Nanobody variants against UPF0342 protein ERIC2_c34560

Target, UPF0342 protein ERIC2_c34560 from Paenibacillus: MNVHDKAHELARAIQESQEFREYKRCKEETDADPDTKRMLSDFRQRQFELQTKMFSGEEMNQEEADKIEKLYEVLNMNPAISRYFAAEQGFTVLMDDIQRITFGPVEELIRDSKAADEQ

Starting nanobody, numbered sequentially along the chain: EVQLVESGGGLVQPGGSLRLSCAASGFTSFFFSQIGWVRRAPGKGEELVAYIIPSEGYTDYADSVKGRFTISADISKNTAYLQMNSLRVEDTAVYYCAKMENSGSTRLVHWGQGTLVTVSS

Predicted complex (target, then binder):
């Protein structure tokens, strides 16, 4: 059994998966619409500004927090953005499963080693 | 378990350059993560200086470093980089790589151990 050959087969299976195809479709749709792309970018900029205030010890006032919540609500009512977030989540779940499967043997080895140390 | 390991710090003269690296492990997809660089200068609080969302190609910077620092990511290596150019004495700090919560959250989830950058003549 050749590990690298199997890894390439897995990569092809991922590309052919419904999760990847849906993510790709939604990402392309979002990137192609300038208004949708701008809405997402604006949200990310406001998110960055909030995080910057939290690191400096400033408290975000309620008015600022309300604006970010409203922007997020508006973002999710855009059908393309809503589908994009859902597709991203679906693909993330698939990749989580794959990581768990591929790292399982090493995680077991480490757990077995720790258990032996505690005997 | 999530681990972030910073490297690339050191002593450099004003005007010099350094490149910091943040190797990430133990989380699902670096591609979907929100990764930032935070610095702590002696006697000062923390400052988020750079931010990247690789899946969206989004980057942003604190005003203090705009035009001098560049954040980037190599997805295949699960590594983020901070290229620091035109360094100033004020940039002296311990630099931490941080993974942040996705959408709607403002919480920093994980920190690295930090790497020291000293800018001095």
């Amino acid at each position: 059994m050749n590990v690298h050959d199997k890894a390439h087969e897995l990569a092809r299976a991922i590309q052919e998966s419904q999760e990847f195809r849906e993510y790709k479709r939604c990402k392309e749709e979002t990137d192609a619409d300038p208004d949708t792309k701008r809405m997402l970018s604006d949200f990310r900029q406001r998110q960055f500004e909030l995080q910057t205030k939290m690191f400096s010890g400033e408290e975000m006032n309620q008015e600022e927090a309300d604006k970010i919540e409203k922007l997020y609500e508006v973002l999710n009512m855009n059908p393309a953005i809503s589908r994009y977030f859902a597709a991203e989540q679906g693909f993330t779940v698939l990749m989580d499963d794959i990581q768990r499967i591929t790292f399982g043997p090493v995680e077991e080895l480490i757990r077995d080693s720790k258990a032996a140390d505690e005997q | 378990e999530v681990q972030l390991v910073e490297s690339g710090g050191g002593l450099v003269q004003p005007g010099g350059s350094l490149r910091l690296s943040c190797a990430a492990s133990g989380f699902t997809s670096f591609f979907f993560s929100q990764i930032g660089w935070v610095r702590r200068a002696p006697g000062k609080g923390e400052e988020l200086v750079a931010y990247i969302i690789p899946s969206e190609g989004y980057t942003d910077y604190a005003d203090s470093v705009k035009g001098r620092f560049t954040i980037s990511a190599d997805i295949s290596k699960n590594t983020a980089y901070l290229q620091m150019n035109s360094l100033r004495v004020e940039d002296t700090a311990v630099y931490y790589c941080a993974k942040m919560e996705n959408s709607g959250s403002t919480r920093l989830v994980h920190w690295g151990q930090g790497t020291l950058v000293t800018v001095s003549s």

All structures and effects on binding were computed predictions, not measurements.

1. E56->V + T106->M was predicted to weaken binding greatly relative to the starting nanobody. In CDR2, E56 had lain against target L40 and formed a salt bridge with target R44, while T106 in CDR3 only grazed the target. Valine cannot pair with arginine, a plausible cost, but the mutant could not be placed reliably.

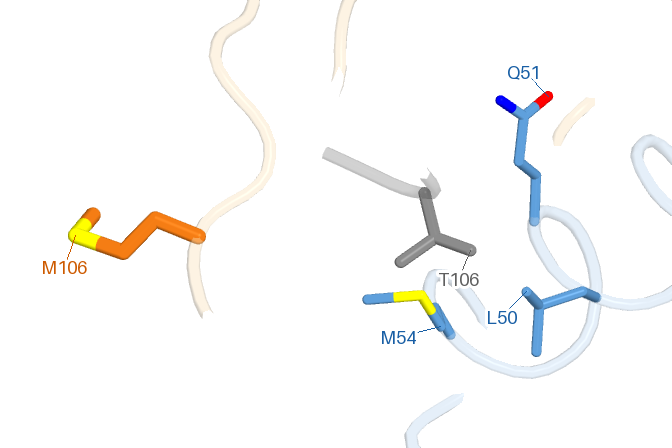
T106->M laid onto the earlier pose, with the old side chain gray, the new one orange and target L50, Q51 and M54 blue. Only one of the repeated predictions is pictured each time, with dashes for its possible hydrogen bonds; the text goes by what most predictions agree on, which may be fewer bonds.

2. F31->Y + S103->F left predicted affinity essentially unchanged. In CDR1, Y31 kept the ring contact with target Y23 and added a hydrogen bond to it. In CDR3, F103 rested on target F43, which serine had only brushed. These contacts brought no net benefit, and the start remained the incumbent.

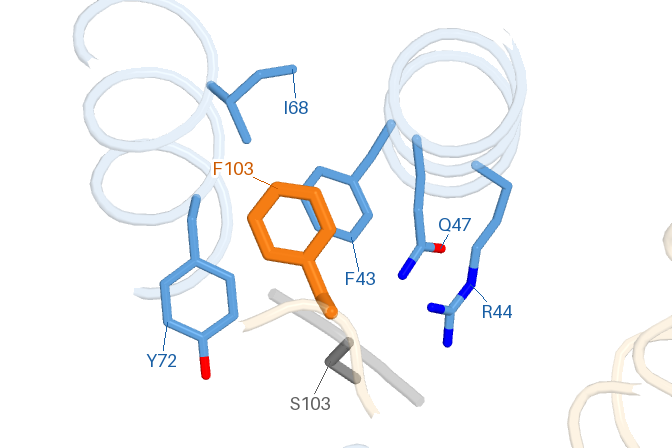
S103->F beside target F43, R44, Q47 and Y72.

3. With S55->F + E56->W, predicted affinity decreased sharply. Binder S55 had made a backbone hydrogen bond to target K27, next to the E56 salt bridge. Bulky rings may have crowded CDR2 while removing that charge pair, though there was no dependable pose to check.

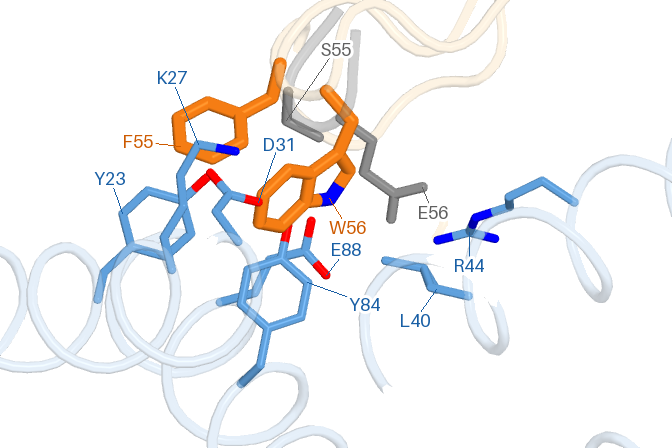
S55->F + E56->W laid onto the earlier pose, near target K27, L40, R44 and Y84.

4. F31->Y + Y58->S was predicted to improve binding and became the incumbent. Binder Y31 again hydrogen-bonded to target Y23, while S58 in CDR2 gave up the tyrosine's contacts with target R44 and Q45. The nanobody shifted, bringing its F27 onto target Q99 and F103 and its F32 onto target M95, but parting its T28 from target D96. The new seating may have outweighed the losses.

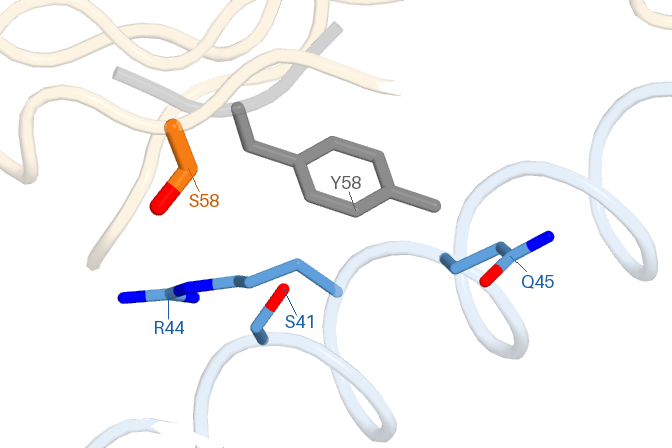
Y58->S beside target S41, R44 and Q45.

5. Q34->P + M100->S was predicted to impair binding severely. Q34 in CDR1 had hydrogen-bonded to target Q47, and both it and M100 in CDR3 had touched target F48. No reliable pose emerged. Proline could have distorted the backbone, and serine offers little of methionine's nonpolar surface.

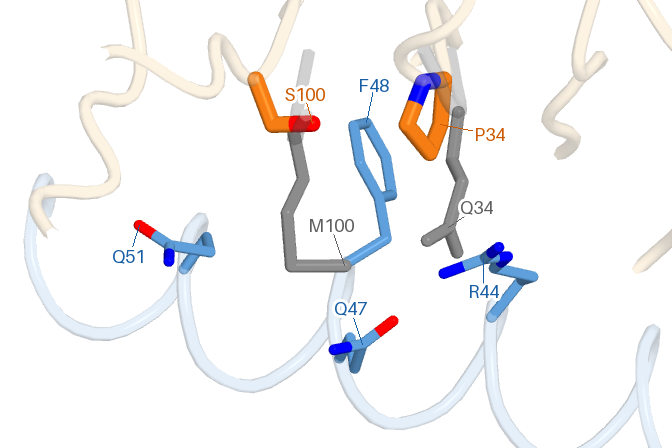
Q34->P + M100->S with target R44, Q47, F48 and Q51.

6. For Y31->I + E56->Y, predicted affinity decreased steeply. The binder lost the ring that had met target Y23 and the carboxylate that had engaged target R44 and Y84. Either loss could have mattered, but the complex was too uncertain to interpret.

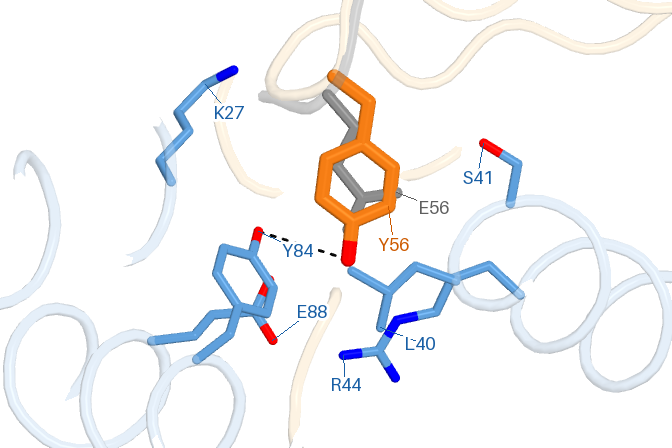
E56->Y among target L40, R44, Y84 and E88.

7. I53->L + S58->Y + G104->L was predicted to strengthen binding and was carried forward. In CDR2, L53 stayed against target R44, and the restored Y58 lay along target S41, R44 and Q45, hydrogen-bonding to the Q45 backbone. In CDR3, where glycine had made no lasting contact, L104 reached target F43, Y72 and F85. Covering these aromatic rings with leucine was a plausible gain, although the pose also moved and no substitution was tested alone.

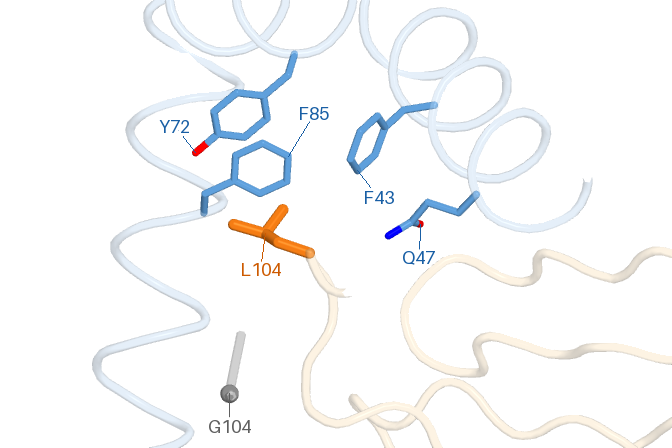
G104->L with target F43, Y72 and F85, the old binder laid onto the new pose.

8. Y51->V + S103->D was predicted to weaken binding greatly. In a shifted pose, V51 in CDR2 kept contact with target F48 and reached target T52 and F55, but binder Y31 left target Y23. Binder D103 lost the serine's backbone hydrogen bonds to target R44 and Q47 and its bond to target E88. Repulsion between aspartate and that glutamate may have contributed.

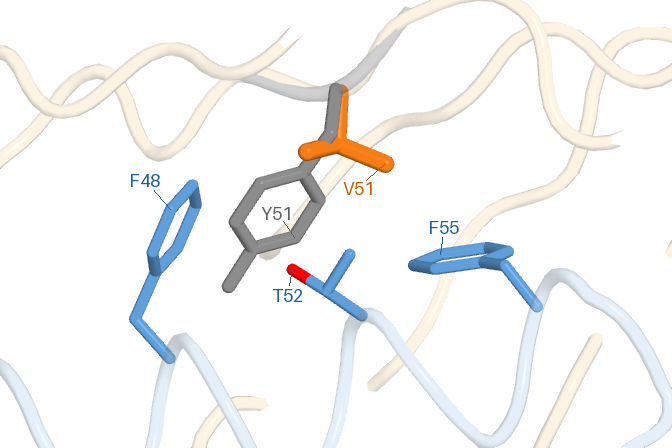
Y51->V with target F48, T52 and F55, the old binder laid onto the new pose.

9. With Y31->F + S103->A + T106->P, predicted affinity decreased. Binder F31 still touched target Y23 but without a hydrogen bond, and binder P106 preserved the contact with target L50. Binder A103 lost the bonds to target Q47 and E88, and neighbouring L104 slipped off target F85, suggesting a less well seated CDR3.

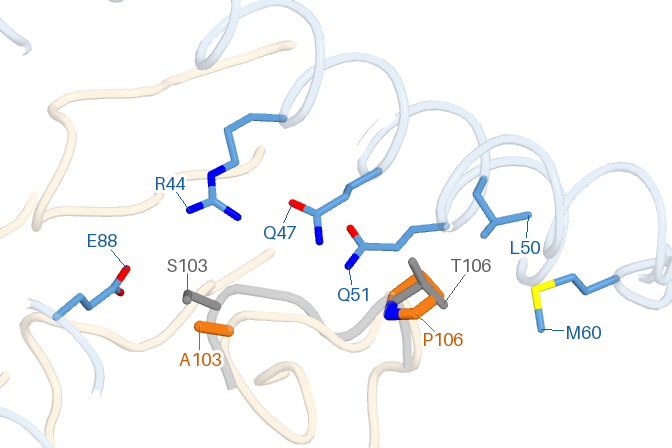
S103->A + T106->P near target R44, Q47, L50 and E88.

10. L53->R + L104->D + L108->V was predicted to impair binding severely. These leucines had rested, respectively, on target R44, the target's F43/Y72/F85 patch and target F55. No trustworthy pose was obtained, but arginine beside arginine, a charge against aromatic rings and a shorter reach from CDR3 position 108 were all plausible penalties.

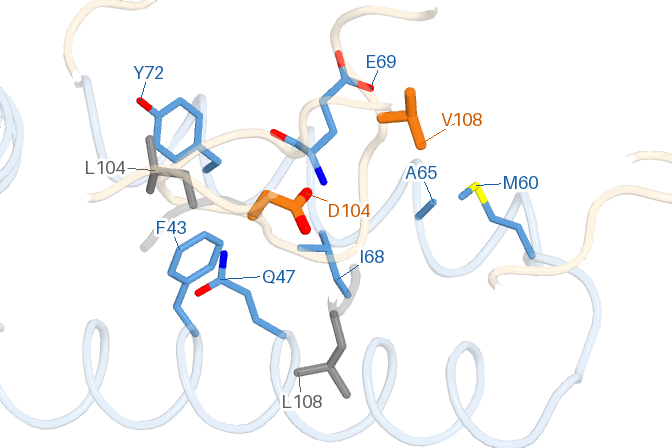
L104->D + L108->V with target F43, Q47, I68 and Y72.

11. Y58->F + S103->A was predicted to weaken binding. Each substitution removed a hydroxyl. Binder F58 stayed against target R44 and Q45 without bonding to the Q45 backbone, and binder A103 kept its backbone bond to target Q47 but lost the bonds to target R44 and E88. One or both hydroxyls probably helped in this pose.

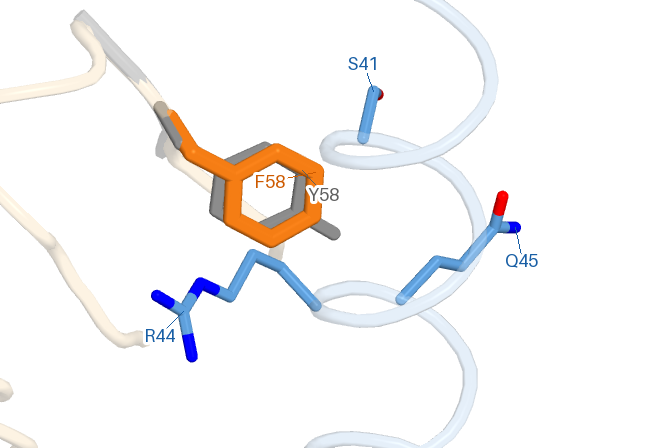
Y58->F beside target S41, R44 and Q45.

12. L53->Q + E56->Y made little difference to predicted affinity, and the incumbent stayed. Binder Q53 hydrogen-bonded to target S41, while binder Y56 spread over target L40, S41, R44 and Y84 and hydrogen-bonded to R44. The pose moved, drawing framework V38 and L48 away from target F55. The salt bridge thus appeared replaceable when other contacts compensated.

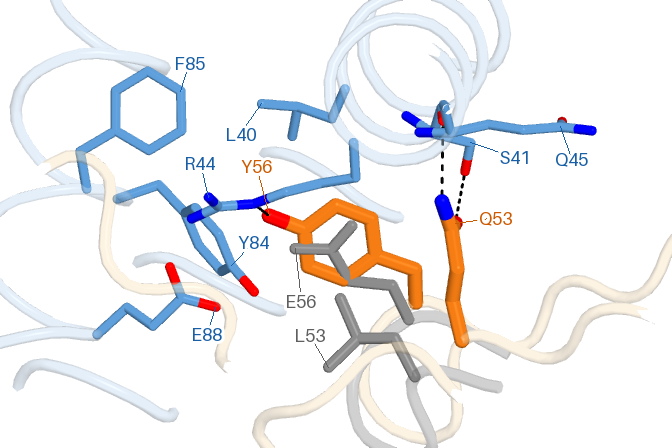
L53->Q + E56->Y among target L40, S41, R44 and Y84.

13. With Y31->F + Y51->Q, predicted affinity increased, giving a new incumbent. Binder F31 stayed on target Y23 without the hydrogen bond, and binder Q51 touched target F48 as tyrosine had. These local contacts did not explain the gain. It may have come from CDR1, where T28 settled onto target T92 and M95, and F27 moved from target Q99 to M95.

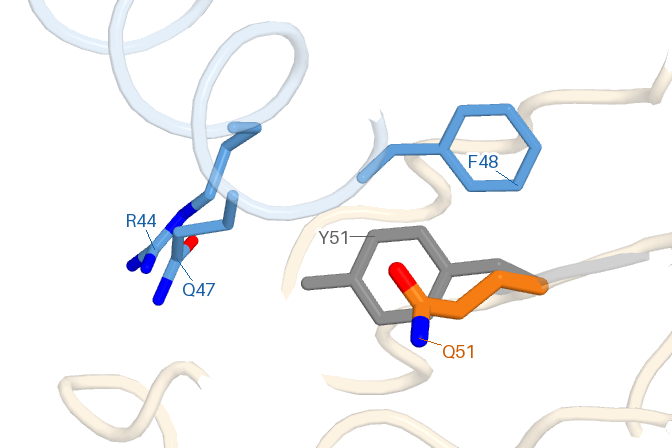
Y51->Q beside target R44, Q47 and F48.

14. Q51->T + S103->L was predicted to impair binding greatly. Binder T51 met target F48, T52 and F55, binder L103 could not keep the hydrogen bond to target E88, and binder F31 left target Y23 as the pose shifted. As in mutant 8, a short branched residue at 51 combined with a larger one at 103 seemed to unseat the nanobody.

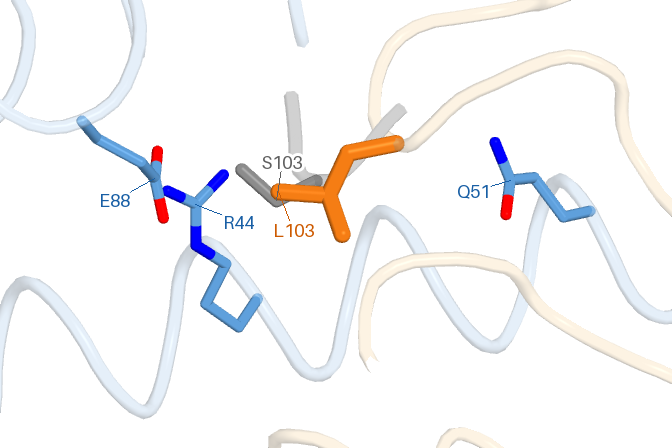
S103->L with target R44, Q51 and E88.

15. For Q34->N + Q51->Y, predicted affinity held roughly level, and neither substitution was kept. The shorter binder N34 only skimmed target Q47, where glutamine had hydrogen-bonded, and binder Y51 maintained contact with target F48. Unless opposing effects cancelled, neither glutamine was essential.

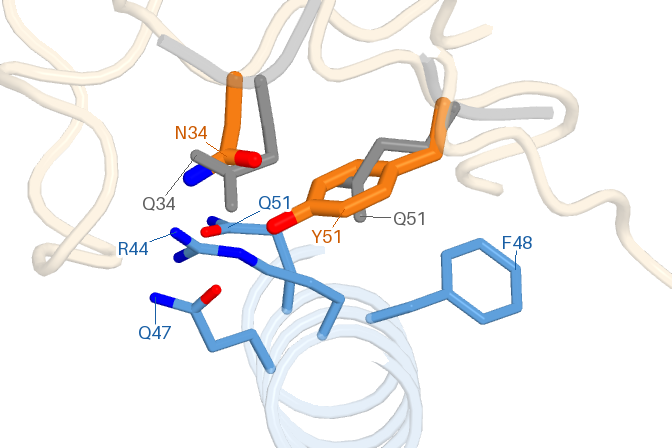
Q34->N + Q51->Y near target R44, Q47, F48 and Q51.

16. Q34->T + A50->V + L104->F was predicted to weaken binding. Binder T34 lost the bond to target Q47, and framework position 50 remained at the fringe of target F48. Binder F104 kept target F43 and F85 and added Q89, while binder Y58 no longer lay against target Q45. The rigid ring may have fitted less well than leucine, but the cause was not isolated.

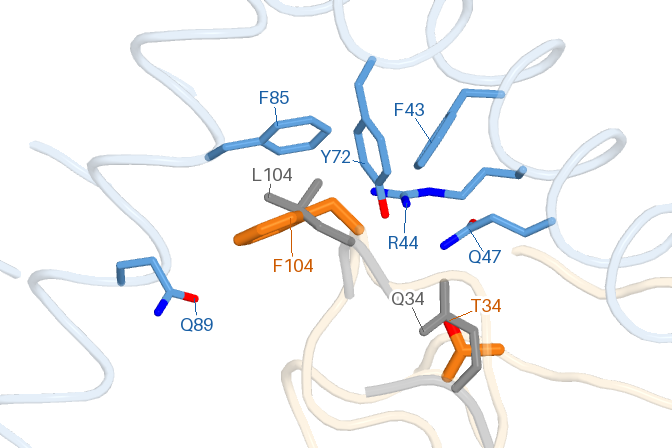
Q34->T + L104->F with target F43, Q47, F85 and Q89.

17. With L53->A + L104->D, predicted affinity decreased. Neither new residue held a lasting contact, whereas the leucines had covered target R44, F43 and F85, and the nanobody changed position. Alanine was probably too short to reach the arginine, and aspartate too polar for the aromatic patch.

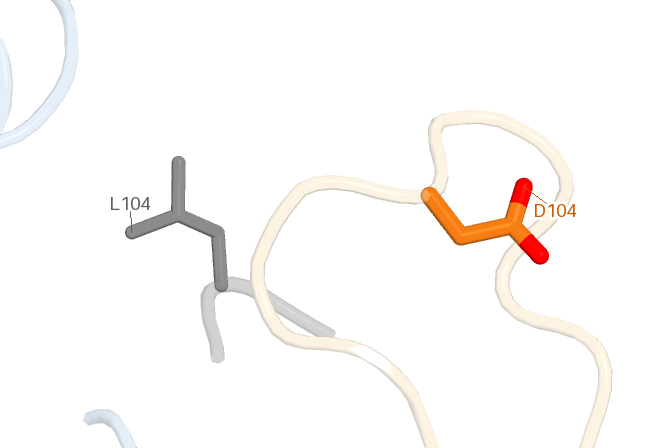
L104->D, the old binder laid onto the new pose, with no target residue near enough to draw.

18. Y58->D + T106->P was predicted to weaken binding sharply. Binder D58 gained a salt bridge with target R44 but abandoned target Q45, and binder P106 pressed against target L50 and Q51. Binder S103 lost its bonds to target R44 and E88, while binder E56 left target L40 and paired with target K27, near the like charge of target D31. The added salt bridges apparently could not offset the disruption.

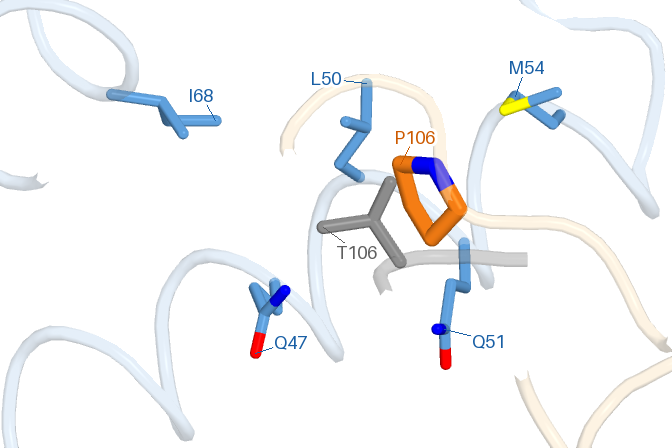
T106->P beside target L50, Q51, M54 and I68.

19. S103->A + L104->F + R107->Y was predicted to impair binding severely. In CDR3, F104 contacted target F43, Y72 and F85, but A103 lost the bond to target E88, and Y107 stayed on target M54 without arginine's backbone bond to target Q51. Binder F31 also left target Y23, and binder E56 left target L40, suggesting that the disturbance spread to the other loops.

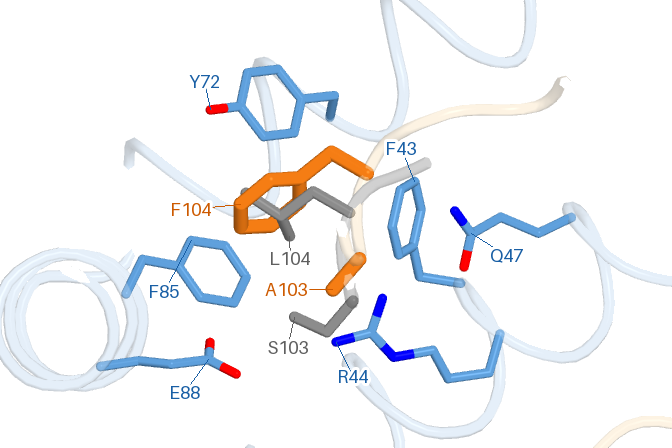
S103->A + L104->F among target F43, Y72, F85 and E88.

Mutant 13 was the best design overall, with predicted affinity far above that of the start and the net substitutions Y51->Q + I53->L + G104->L.

Final sequence: EVQLVESGGGLVQPGGSLRLSCAASGFTSFFFSQIGWVRRAPGKGEELVAQILPSEGYTDYADSVKGRFTISADISKNTAYLQMNSLRVEDTAVYYCAKMENSLSTRLVHWGQGTLVTVSS

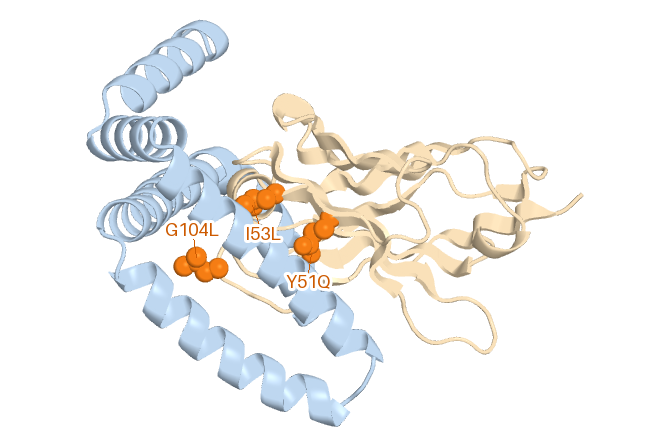
The final complex, with the target pale blue, the binder pale orange and side chains that differ from the start as orange spheres.

Against this helical surface, the predictions favored a CDR3 with leucine at 104 on target F43 and F85, and a small hydroxyl side chain at 103 that bonded to target E88 while its backbone engaged target R44 and Q47. In CDR2, they favored surrounding target R44 with an aliphatic residue at 53, glutamate at 56 and tyrosine at 58, although Y56 and S58 were each accommodated in a shifted pose. Glutamine or tyrosine at binder position 51 suited target F48. In CDR1, aromatic residues at 31 and 32 covered target Y23, with no need for a hydroxyl at 31, and T28 met target T92, M95 and D96. Nonpolar binder V38, L48, L108 and W111 surrounded target F55, though these were scarcely varied.

The predictions disfavored mutants carrying aspartate or phenylalanine at binder position 104, alanine, aspartate or leucine at 103, valine or threonine at 51, phenylalanine or aspartate at 58, or proline at 34 or 106, as well as most that replaced E56. Every mutant combined substitutions, so these preferences remained inferences about each position.